# Reshaping a nanobody against a tetracycline repressor-like protein

The target is a tetracycline repressor-like C-terminal domain-containing protein from *Propionibacterium acidifaciens*, possibly just one domain of it. The site consists of two helical stretches and the loop between them.

Target sequence: MEIPVEPQEVLARFEAIGTAGELPEVIVRAFVDIWESPRSGPQMRALLRRALEDPERFGALVDFLSTAAVEPVSARLEGLSPQQARLRLTLVASHLLGTVVIRGLMGVEPPAGLDAERLVELLEPAIRADLALGAPPKDGHRARPEDDRGR

Starting nanobody, 126 residues numbered sequentially along the chain: QVQLQESGGGLVQAGGSLRLSCAASGNISRFILMGWYRQAPGKERELVASIFNNGYTNYADSVKGRFTISRDNAKNTVYLQMNSLKPEDTAVYYCAASRSILSLLYPDEESAYDYWGQGTQVTVSS

This is the structural model for those sequences.
Amino acid sequence: MEIPVEPQEVLARFEAIGTAGELPEVIVRAFVDIWESPRSGPQMRALLRRALEDPERFGALVDFLSTAAVEPVSARLEGLSPQQARLRLTLVASHLLGTVVIRGLMGVEPPAGLDAERLVELLEPAIRADLALGAPPKDGHRARPEDDRGR
Amino acid sequence: QVQLQESGGGLVQAGGSLRLSCAASGNISRFILMGWYRQAPGKERELVASIFNNGYTNYADSVKGRFTISRDNAKNTVYLQMNSLKPEDTAVYYCAASRSILSLLYPDEESAYDYWGQGTQVTVSS
Repeated sequence: MEIPVEPQEVLARFEAIGTAGELPEVIVRAFVDIWESPRSGPQMRALLRRALEDPERFGALVDFLSTAAVEPVSARLEGLSPQQARLRLTLVASHLLGTVVIRGLMGVEPPAGLDAERLVELLEPAIRADLALGAPPKDGHRARPEDDRGR
Repeated sequence: QVQLQESGGGLVQAGGSLRLSCAASGNISRFILMGWYRQAPGKERELVASIFNNGYTNYADSVKGRFTISRDNAKNTVYLQMNSLKPEDTAVYYCAASRSILSLLYPDEESAYDYWGQGTQVTVSS
């Protein structure tokens, strides 16, 4: 079973953002579209279930994520060493993978019953914290710049 | 298939400078990690410098303050500016790169790099 999503679809989302502060929302929306949509969700969840049973299948998923998300996200995490970036990105993966397992494979309520927009709303702050990016960018009409969004 | 090609090596007197370049050819996406290794006769290959795709750099203690690594993302090129060269810097210098997050476990280890250049000789005469 192959990955049902082209890496370029995901890369395009990251090319469209202006600042690193936009990353958490873009990451979570890409996650929902890939893992929770009728288009690709069932096949992605089946692939994960098989990878949990046969660790050799994790390689394809890791390769997909490296190309589609890790490179464009890590390029924007200024000041982090490779080891620090790995820590942050694995925390992101842990949150998102845990969501797939609990909600998608095990069907645990209440998380299994949340619609996509609610899921994005709840996950985005957690992913922001994982990336250490601070609060979301404020209204662009503000006169005062905010370089450290919650430092 | 991706190929890395070094240039800029040669013979230089102690105290001199050289600038190495490494260009990637083929249809490539950007590398997560790029670096320079060197191997002197009779010695193990060692990391000289590495650069993460966010600009973070790391240097071997023996070259800190003398060498500077940089990259040009538009040209898929990594550079090594080598100043205040010493005879002990004499070696074949290899460009290396990786596209995999797995390389971030031990970015100083050779196993972190998936692509290697052919090497360019640097000789520093006393």

All structures and shifts in binding described here are computed predictions, unconfirmed by experiment.

In the starting model, the binder's CDR1 rests against target E71 on the first helical stretch. CDR2 follows the end of that stretch into the loop at target L77 to S81, while CDR3 spans both helices. Each candidate is made from and compared with the reference, the best design so far.

## I32P/S100K

Binder I32 in CDR1 lies against target E71, and binder S100 in CDR3 just grazes target S66. Owing to I32P/S100K, the complex is predicted to weaken greatly, so the starting design remains the reference. No reliable pose emerges. Proline may distort CDR1 or lysine may crowd the helix, but their effects cannot be separated.

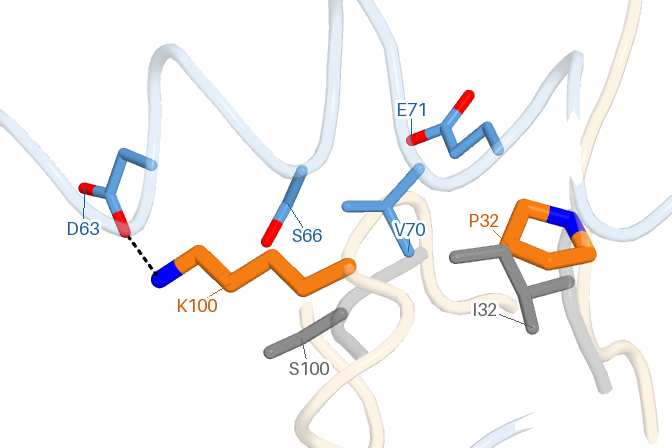
I32P/S100K, with old side chains in gray, new ones in orange, and target D63, S66, V70 and E71 in blue. Dashes in these pictures mark polar contacts in a single prediction; only those that persist from model to model count as bonds in the text.

## I101F/L104I

In CDR3, I101 contacts target V70 and L89, while binder L104 meets target P82 and R86. In this model, I101F/L104I appears to leave binding about the same, and the pair is not kept. The phenylalanine adds contacts with target R86 and T90 and a backbone hydrogen bond to R86, while the isoleucine keeps leucine's partners. The patch seems to accept this hydrophobic pair without rewarding the extra contact.

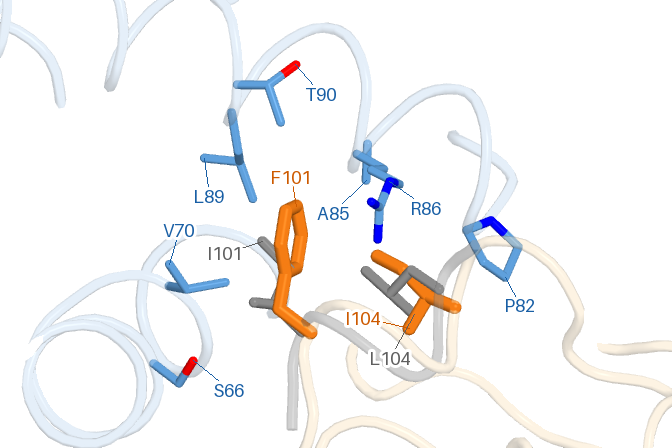
I101F/L104I among target V70, P82, R86, L89 and T90.

## L33E

Binder L33 in CDR1 only brushes target P82. Should L33E be adopted, the target is expected to be held far more weakly. The binder cannot be placed with confidence. So slight a contact hardly explains the loss; perhaps leucine supports the binding loops in a way that a charged side chain cannot.

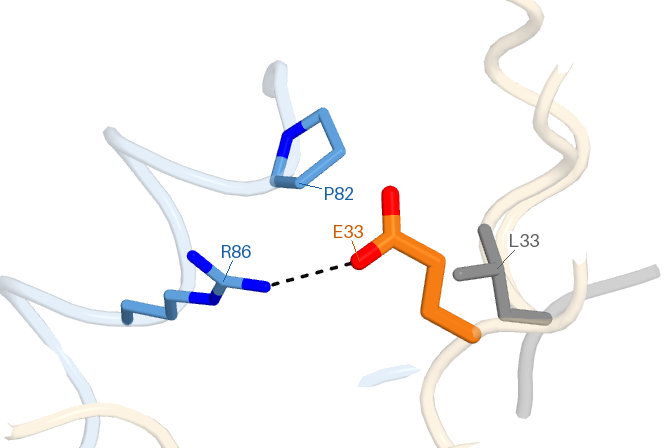
L33E with target P82 and R86.

## Y56A

Binder Y56 in CDR2 lies across target L80, S81 and P82, where the loop enters the second helix. Versus the reference, Y56A is predicted to bind far worse. There is no dependable pose, but alanine presumably lacks the broad surface with which the ring covers this corner.

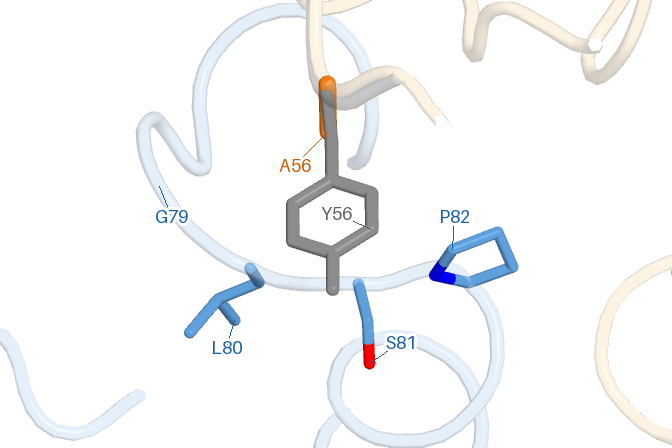
Y56A laid onto the reference pose, beside target G79, L80, S81 and P82.

## Y56L/L105I

This candidate puts leucine in place of the same tyrosine and also changes binder L105, which leans on target R86. Y56L/L105I yields a binder predicted to grip the target far less firmly than the reference. Its placement is uncertain. As with alanine, losing the flat ring is a plausible cause, although the branching of isoleucine at 105 could contribute.

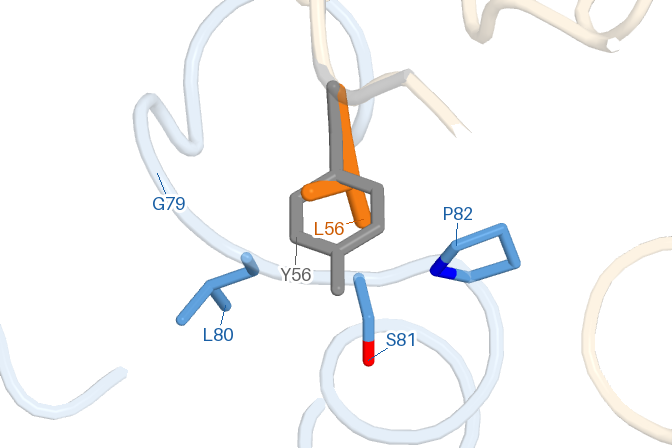
Y56L laid onto the reference pose, near target G79 through P82.

## N53D/P107M

Binder N53 in CDR2 hydrogen-bonds to target E71 and S74, and to the backbone of E71 and A75. Binder P107 in CDR3 touches target P82 and Q83. Owing to N53D/P107M, the modelled complex weakens sharply, leaving no trustworthy contacts to inspect. Aspartate loses the amide's hydrogen-bond donor and brings negative charge near target E71, a likely penalty, though methionine may share the blame.

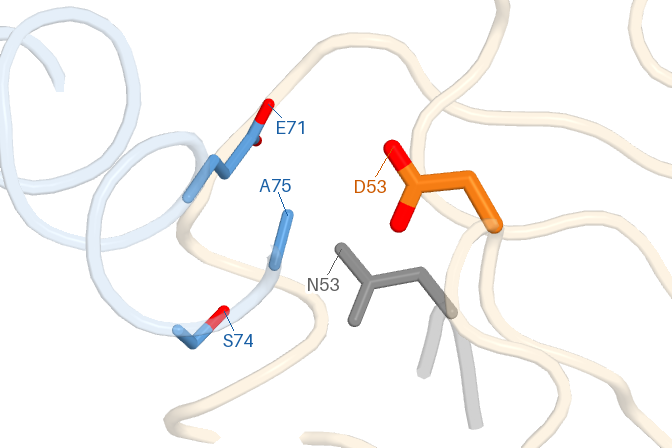
N53D beside target E71, S74 and A75.

## P107S

Here the binder's proline against target P82 and Q83 changes alone. In this model, P107S appears to leave the binder no better or worse at binding, and it is not carried forward. Serine makes no lasting target contact, while binder L104 gains a backbone hydrogen bond to target R86. The proline's packing seems dispensable, or else the new bond offsets its loss.

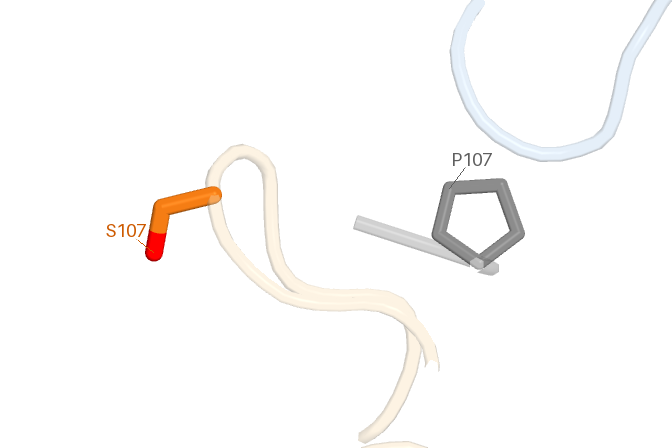
P107S, with the old binder laid onto the new pose and no target residue near enough to draw.

## N53Y/N54D

Binder N53 bonds to the end of the first helical stretch. Its neighbor N54 nestles against target A75 and L77 and hydrogen-bonds to the backbone of L77 and L80. Should N53Y/N54D be adopted, the predicted hold on the target will be much weaker. No clear binding arrangement is found. Tyrosine may be too bulky, and aspartate cannot donate hydrogen bonds to backbone carbonyls, so either could disrupt this polar network.

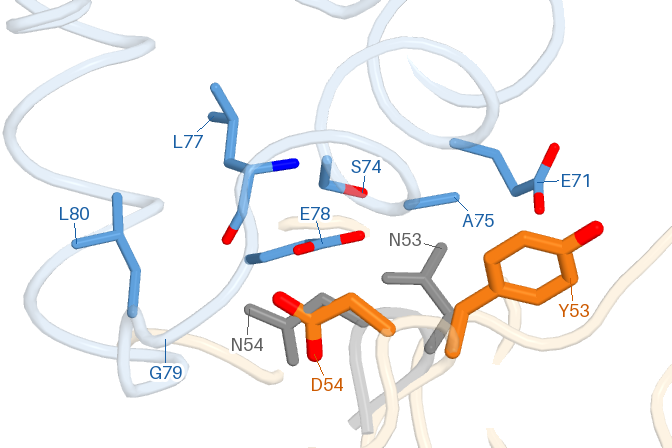
N53Y/N54D laid onto the reference pose, with target E71, S74, A75, L77 and L80.

## I101R

Binder I101 sits against the hydrophobic target residues V70 and L89. Versus the reference, I101R binds far worse in the prediction, and its pose is unresolved. Since isoleucine and, in a paired change, phenylalanine are both accommodated, the likely problem is burying a charge in a greasy patch.

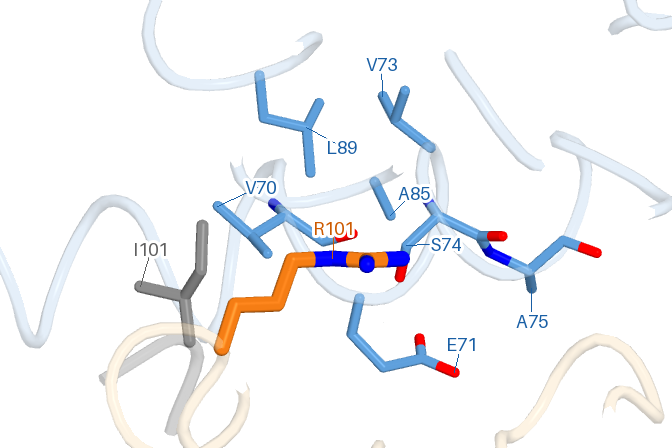
I101R laid onto the reference pose, among target V70, V73, S74, A85 and L89.

## R30G/L102I

Binder R30 in CDR1 lies along target E71, and binder L102 in CDR3 touches target V62. R30G/L102I yields a binder expected to grip much less firmly than the reference. The model offers no convincing placement. Glycine removes a positive side chain near an acid and may loosen CDR1, while isoleucine may fit its spot poorly; either could be responsible.

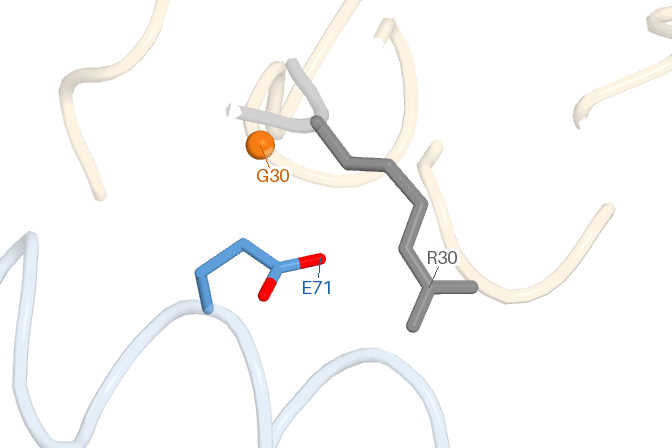
R30G laid onto the reference pose, next to target E71.

## L104F

Binder L104 fits against target P82 and R86 on the second helix. Owing to L104F, the complex is computed to weaken greatly. Without a reliable pose, contacts cannot explain this. Both residues are hydrophobic, which suggests that the rigid ring's size or shape upsets the fit.

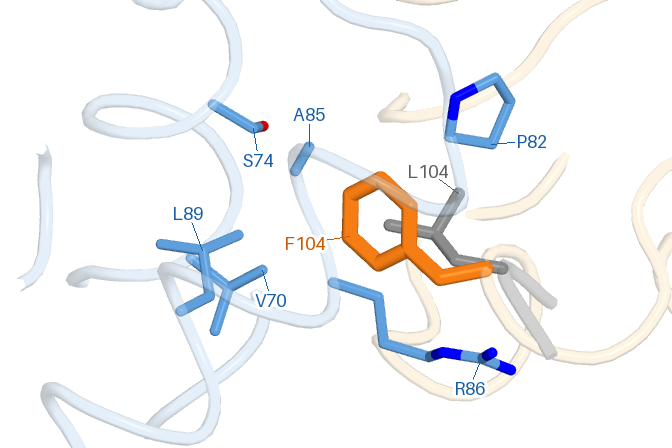
L104F among target V70, S74, P82, A85, R86 and L89.

## S29F/P107G

Binder S29 in CDR1 has no persistent target contact, whereas binder P107 rests on target P82 and Q83. In this model, S29F/P107G appears to leave the binder better at binding, and this candidate becomes the reference.

The phenylalanine only skims target T67, and the glycine has no stable partner. Elsewhere, however, binder R99 now presses against target D63. In the new reference it also forms a salt bridge with D63 and hydrogen-bonds to that residue's backbone and to target T67. Glycine may let CDR3 settle differently, or phenylalanine may nudge the neighboring loops, but neither can be credited alone.

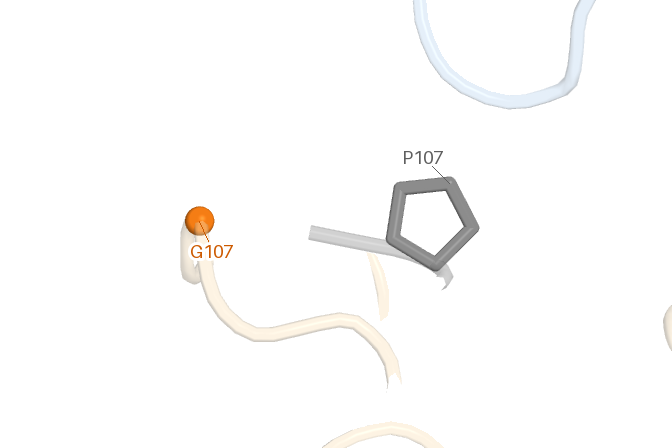
P107G, with the old binder laid onto the new pose and no target residue within drawing range.

## R99T/L104Y

This candidate replaces the arginine engaging target D63 and T67, along with binder L104, which now touches target R86 and makes a backbone hydrogen bond to it. Should R99T/L104Y be adopted, the target is predicted to be held more weakly.

Threonine scarcely reaches target S66. Tyrosine spreads over target S74, P82, A85 and L89, while binder F52 and N53 lose some packing, and binder I101 gains a backbone hydrogen bond to target S66. The missing salt bridge may matter, and a ring at 104 may crowd CDR2, which would also fit L104F.

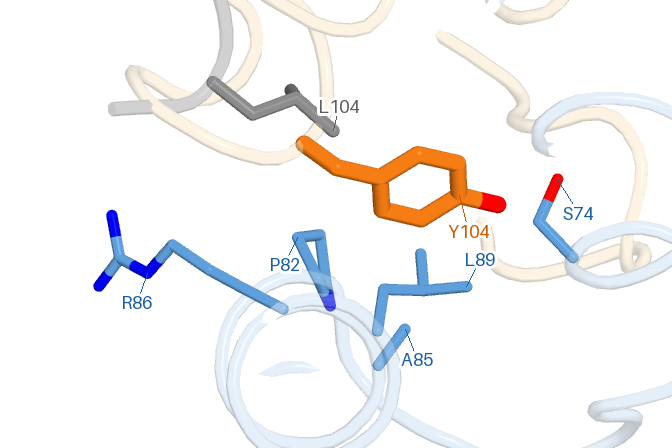
L104Y with target S74, P82, A85, R86 and L89.

## N53A/L105R

Binder N53 supplies hydrogen bonds around target E71, S74 and A75, and binder L105 flanks target R86. Versus the reference, N53A/L105R is predicted to bind worse.

Alanine keeps only a contact with target A75, and the new arginine finds no steady partner, perhaps repelled by target R86. Binder R99 also loses its salt bridge. New backbone hydrogen bonds from binder I101 and L102 to target R86 apparently fail to cover these combined losses.

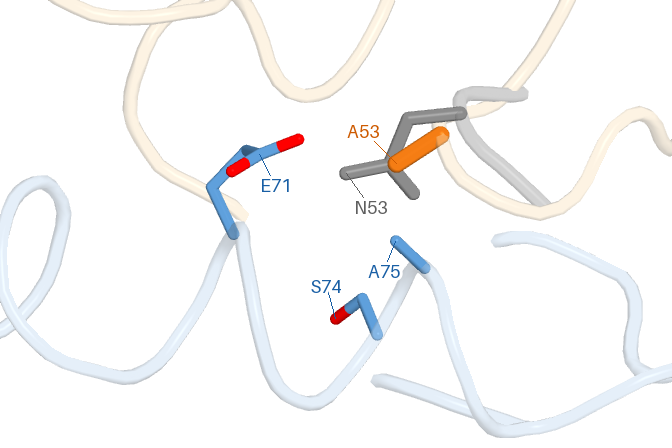
N53A beside target E71, S74 and A75.

## F31I

Binder F31 in CDR1 makes only glancing contact with target E71. F31I yields a binder modelled to grip far less firmly than the reference. No well-defined pose results, and the old contact is too slight to explain why. The ring may instead help organize the binder's own loops.

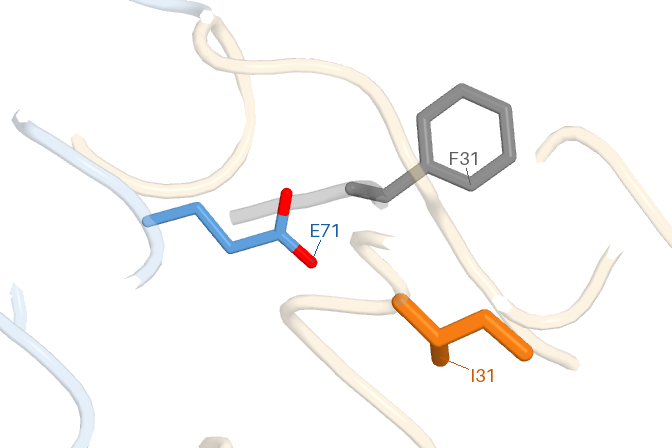
F31I near target E71.

## R30K/F52Y

Binder R30 contacts target E71, while binder F52 in CDR2 sits among target S74, S81, P82 and A85. Owing to R30K/F52Y, the predicted complex weakens.

Lysine still reaches target E71, but tyrosine retains only target P82. Binder R99 loses its salt bridge, and binder I101 trades packing against target R86 for a backbone hydrogen bond to target S66. The added hydroxyl may not fit this recess, although the lysine cannot be excluded as a cause.

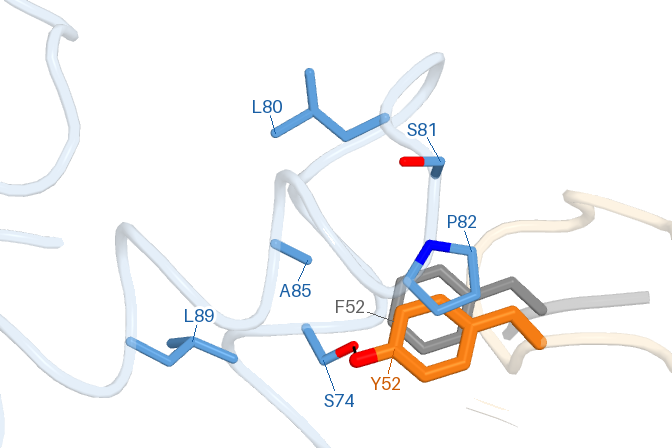
F52Y among target S74, L80, S81, P82, A85 and L89.

## F31R

The binder's phenylalanine at the fringe of target E71 now becomes arginine. In this model, F31R appears to leave the binder worse at binding. The arginine makes no sustained target contact, binder N53 loses a hydrogen bond to target E71, and binder R99 loses packing against target D63. Together with F31I, these indirect losses suggest that the ring helps position other side chains.

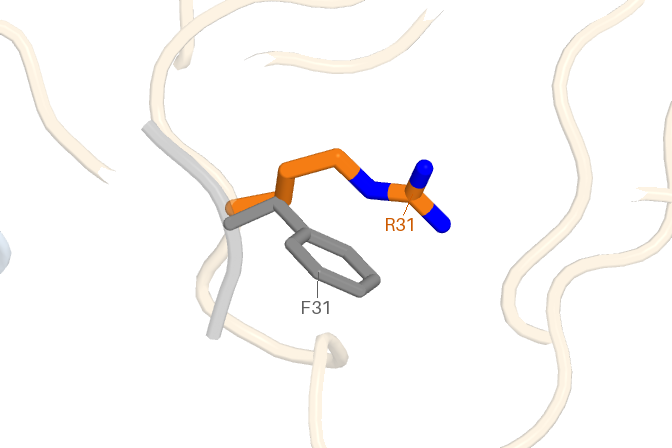
F31R, with no target residue close enough to be drawn.

## I32L

Binder I32, which rests against target E71, changes to its isomer leucine. Should I32L be adopted, the target is expected to be held more tightly, and so it becomes the reference. Leucine keeps the E71 contact and also reaches target V70, while binder L102 gains a backbone hydrogen bond to target R86. Moving the branch one carbon outward probably lets the side chain join the hydrophobic patch used by binder I101.

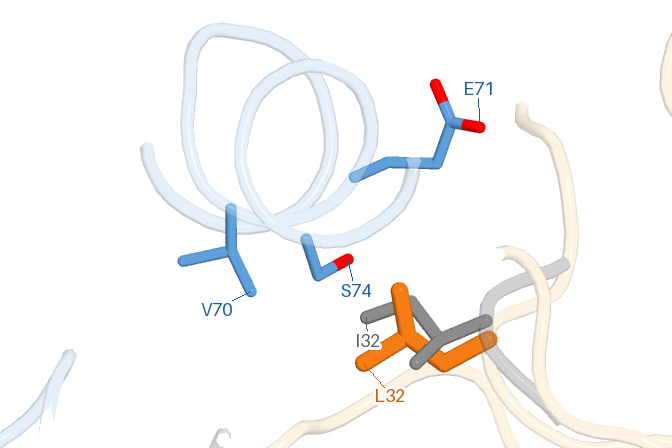
I32L beside target V70, E71 and S74.

## The final design and what the target wants

The best design is S29F/I32L/P107G, predicted to bind far better than the starting nanobody.

Final sequence: QVQLQESGGGLVQAGGSLRLSCAASGNIFRFLLMGWYRQAPGKERELVASIFNNGYTNYADSVKGRFTISRDNAKNTVYLQMNSLKPEDTAVYYCAASRSILSLLYGDEESAYDYWGQGTQVTVSS

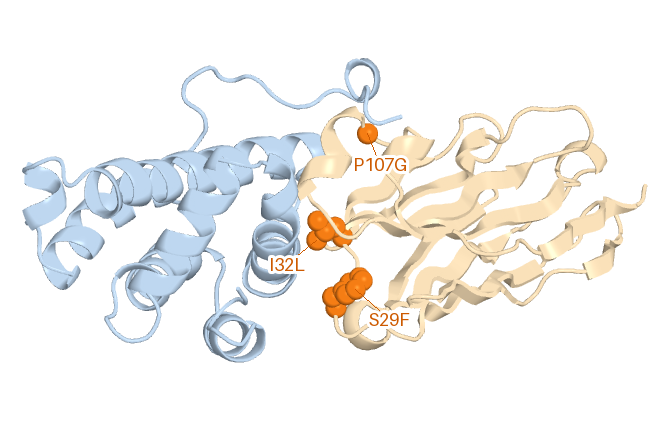
The whole final complex, with the target pale blue, the binder pale orange and side chains that differ from the start as orange spheres.

Around the target's loop, the predictions favor leaving CDR2 intact. Binder N53 and N54 provide compact amides for hydrogen bonding, while F52 and Y56 lay aromatic rings around target S81 and P82. Of these, only Y56 is tested alone, so the case for the others rests on contacts and paired changes.

Along the helices, the models favor hydrophobic side chains of suitable shape: leucine at binder 32 and a nonpolar residue at 101 against target V70, and leucines at binder 102, 104 and 105 against target V62, P82 and R86, respectively. The CDR3 backbone also hydrogen-bonds to target R86. Positive charge seems to belong opposite the acids, with binder R99 at target D63 and binder R30 at target E71.

The predictions disfavor charge at binder 33 or 101, an aromatic ring at 104, and removal of the ring at 56. They also favor keeping binder F31 and L33 despite their faint contacts, whereas position 107 can be small and need not touch the target at all.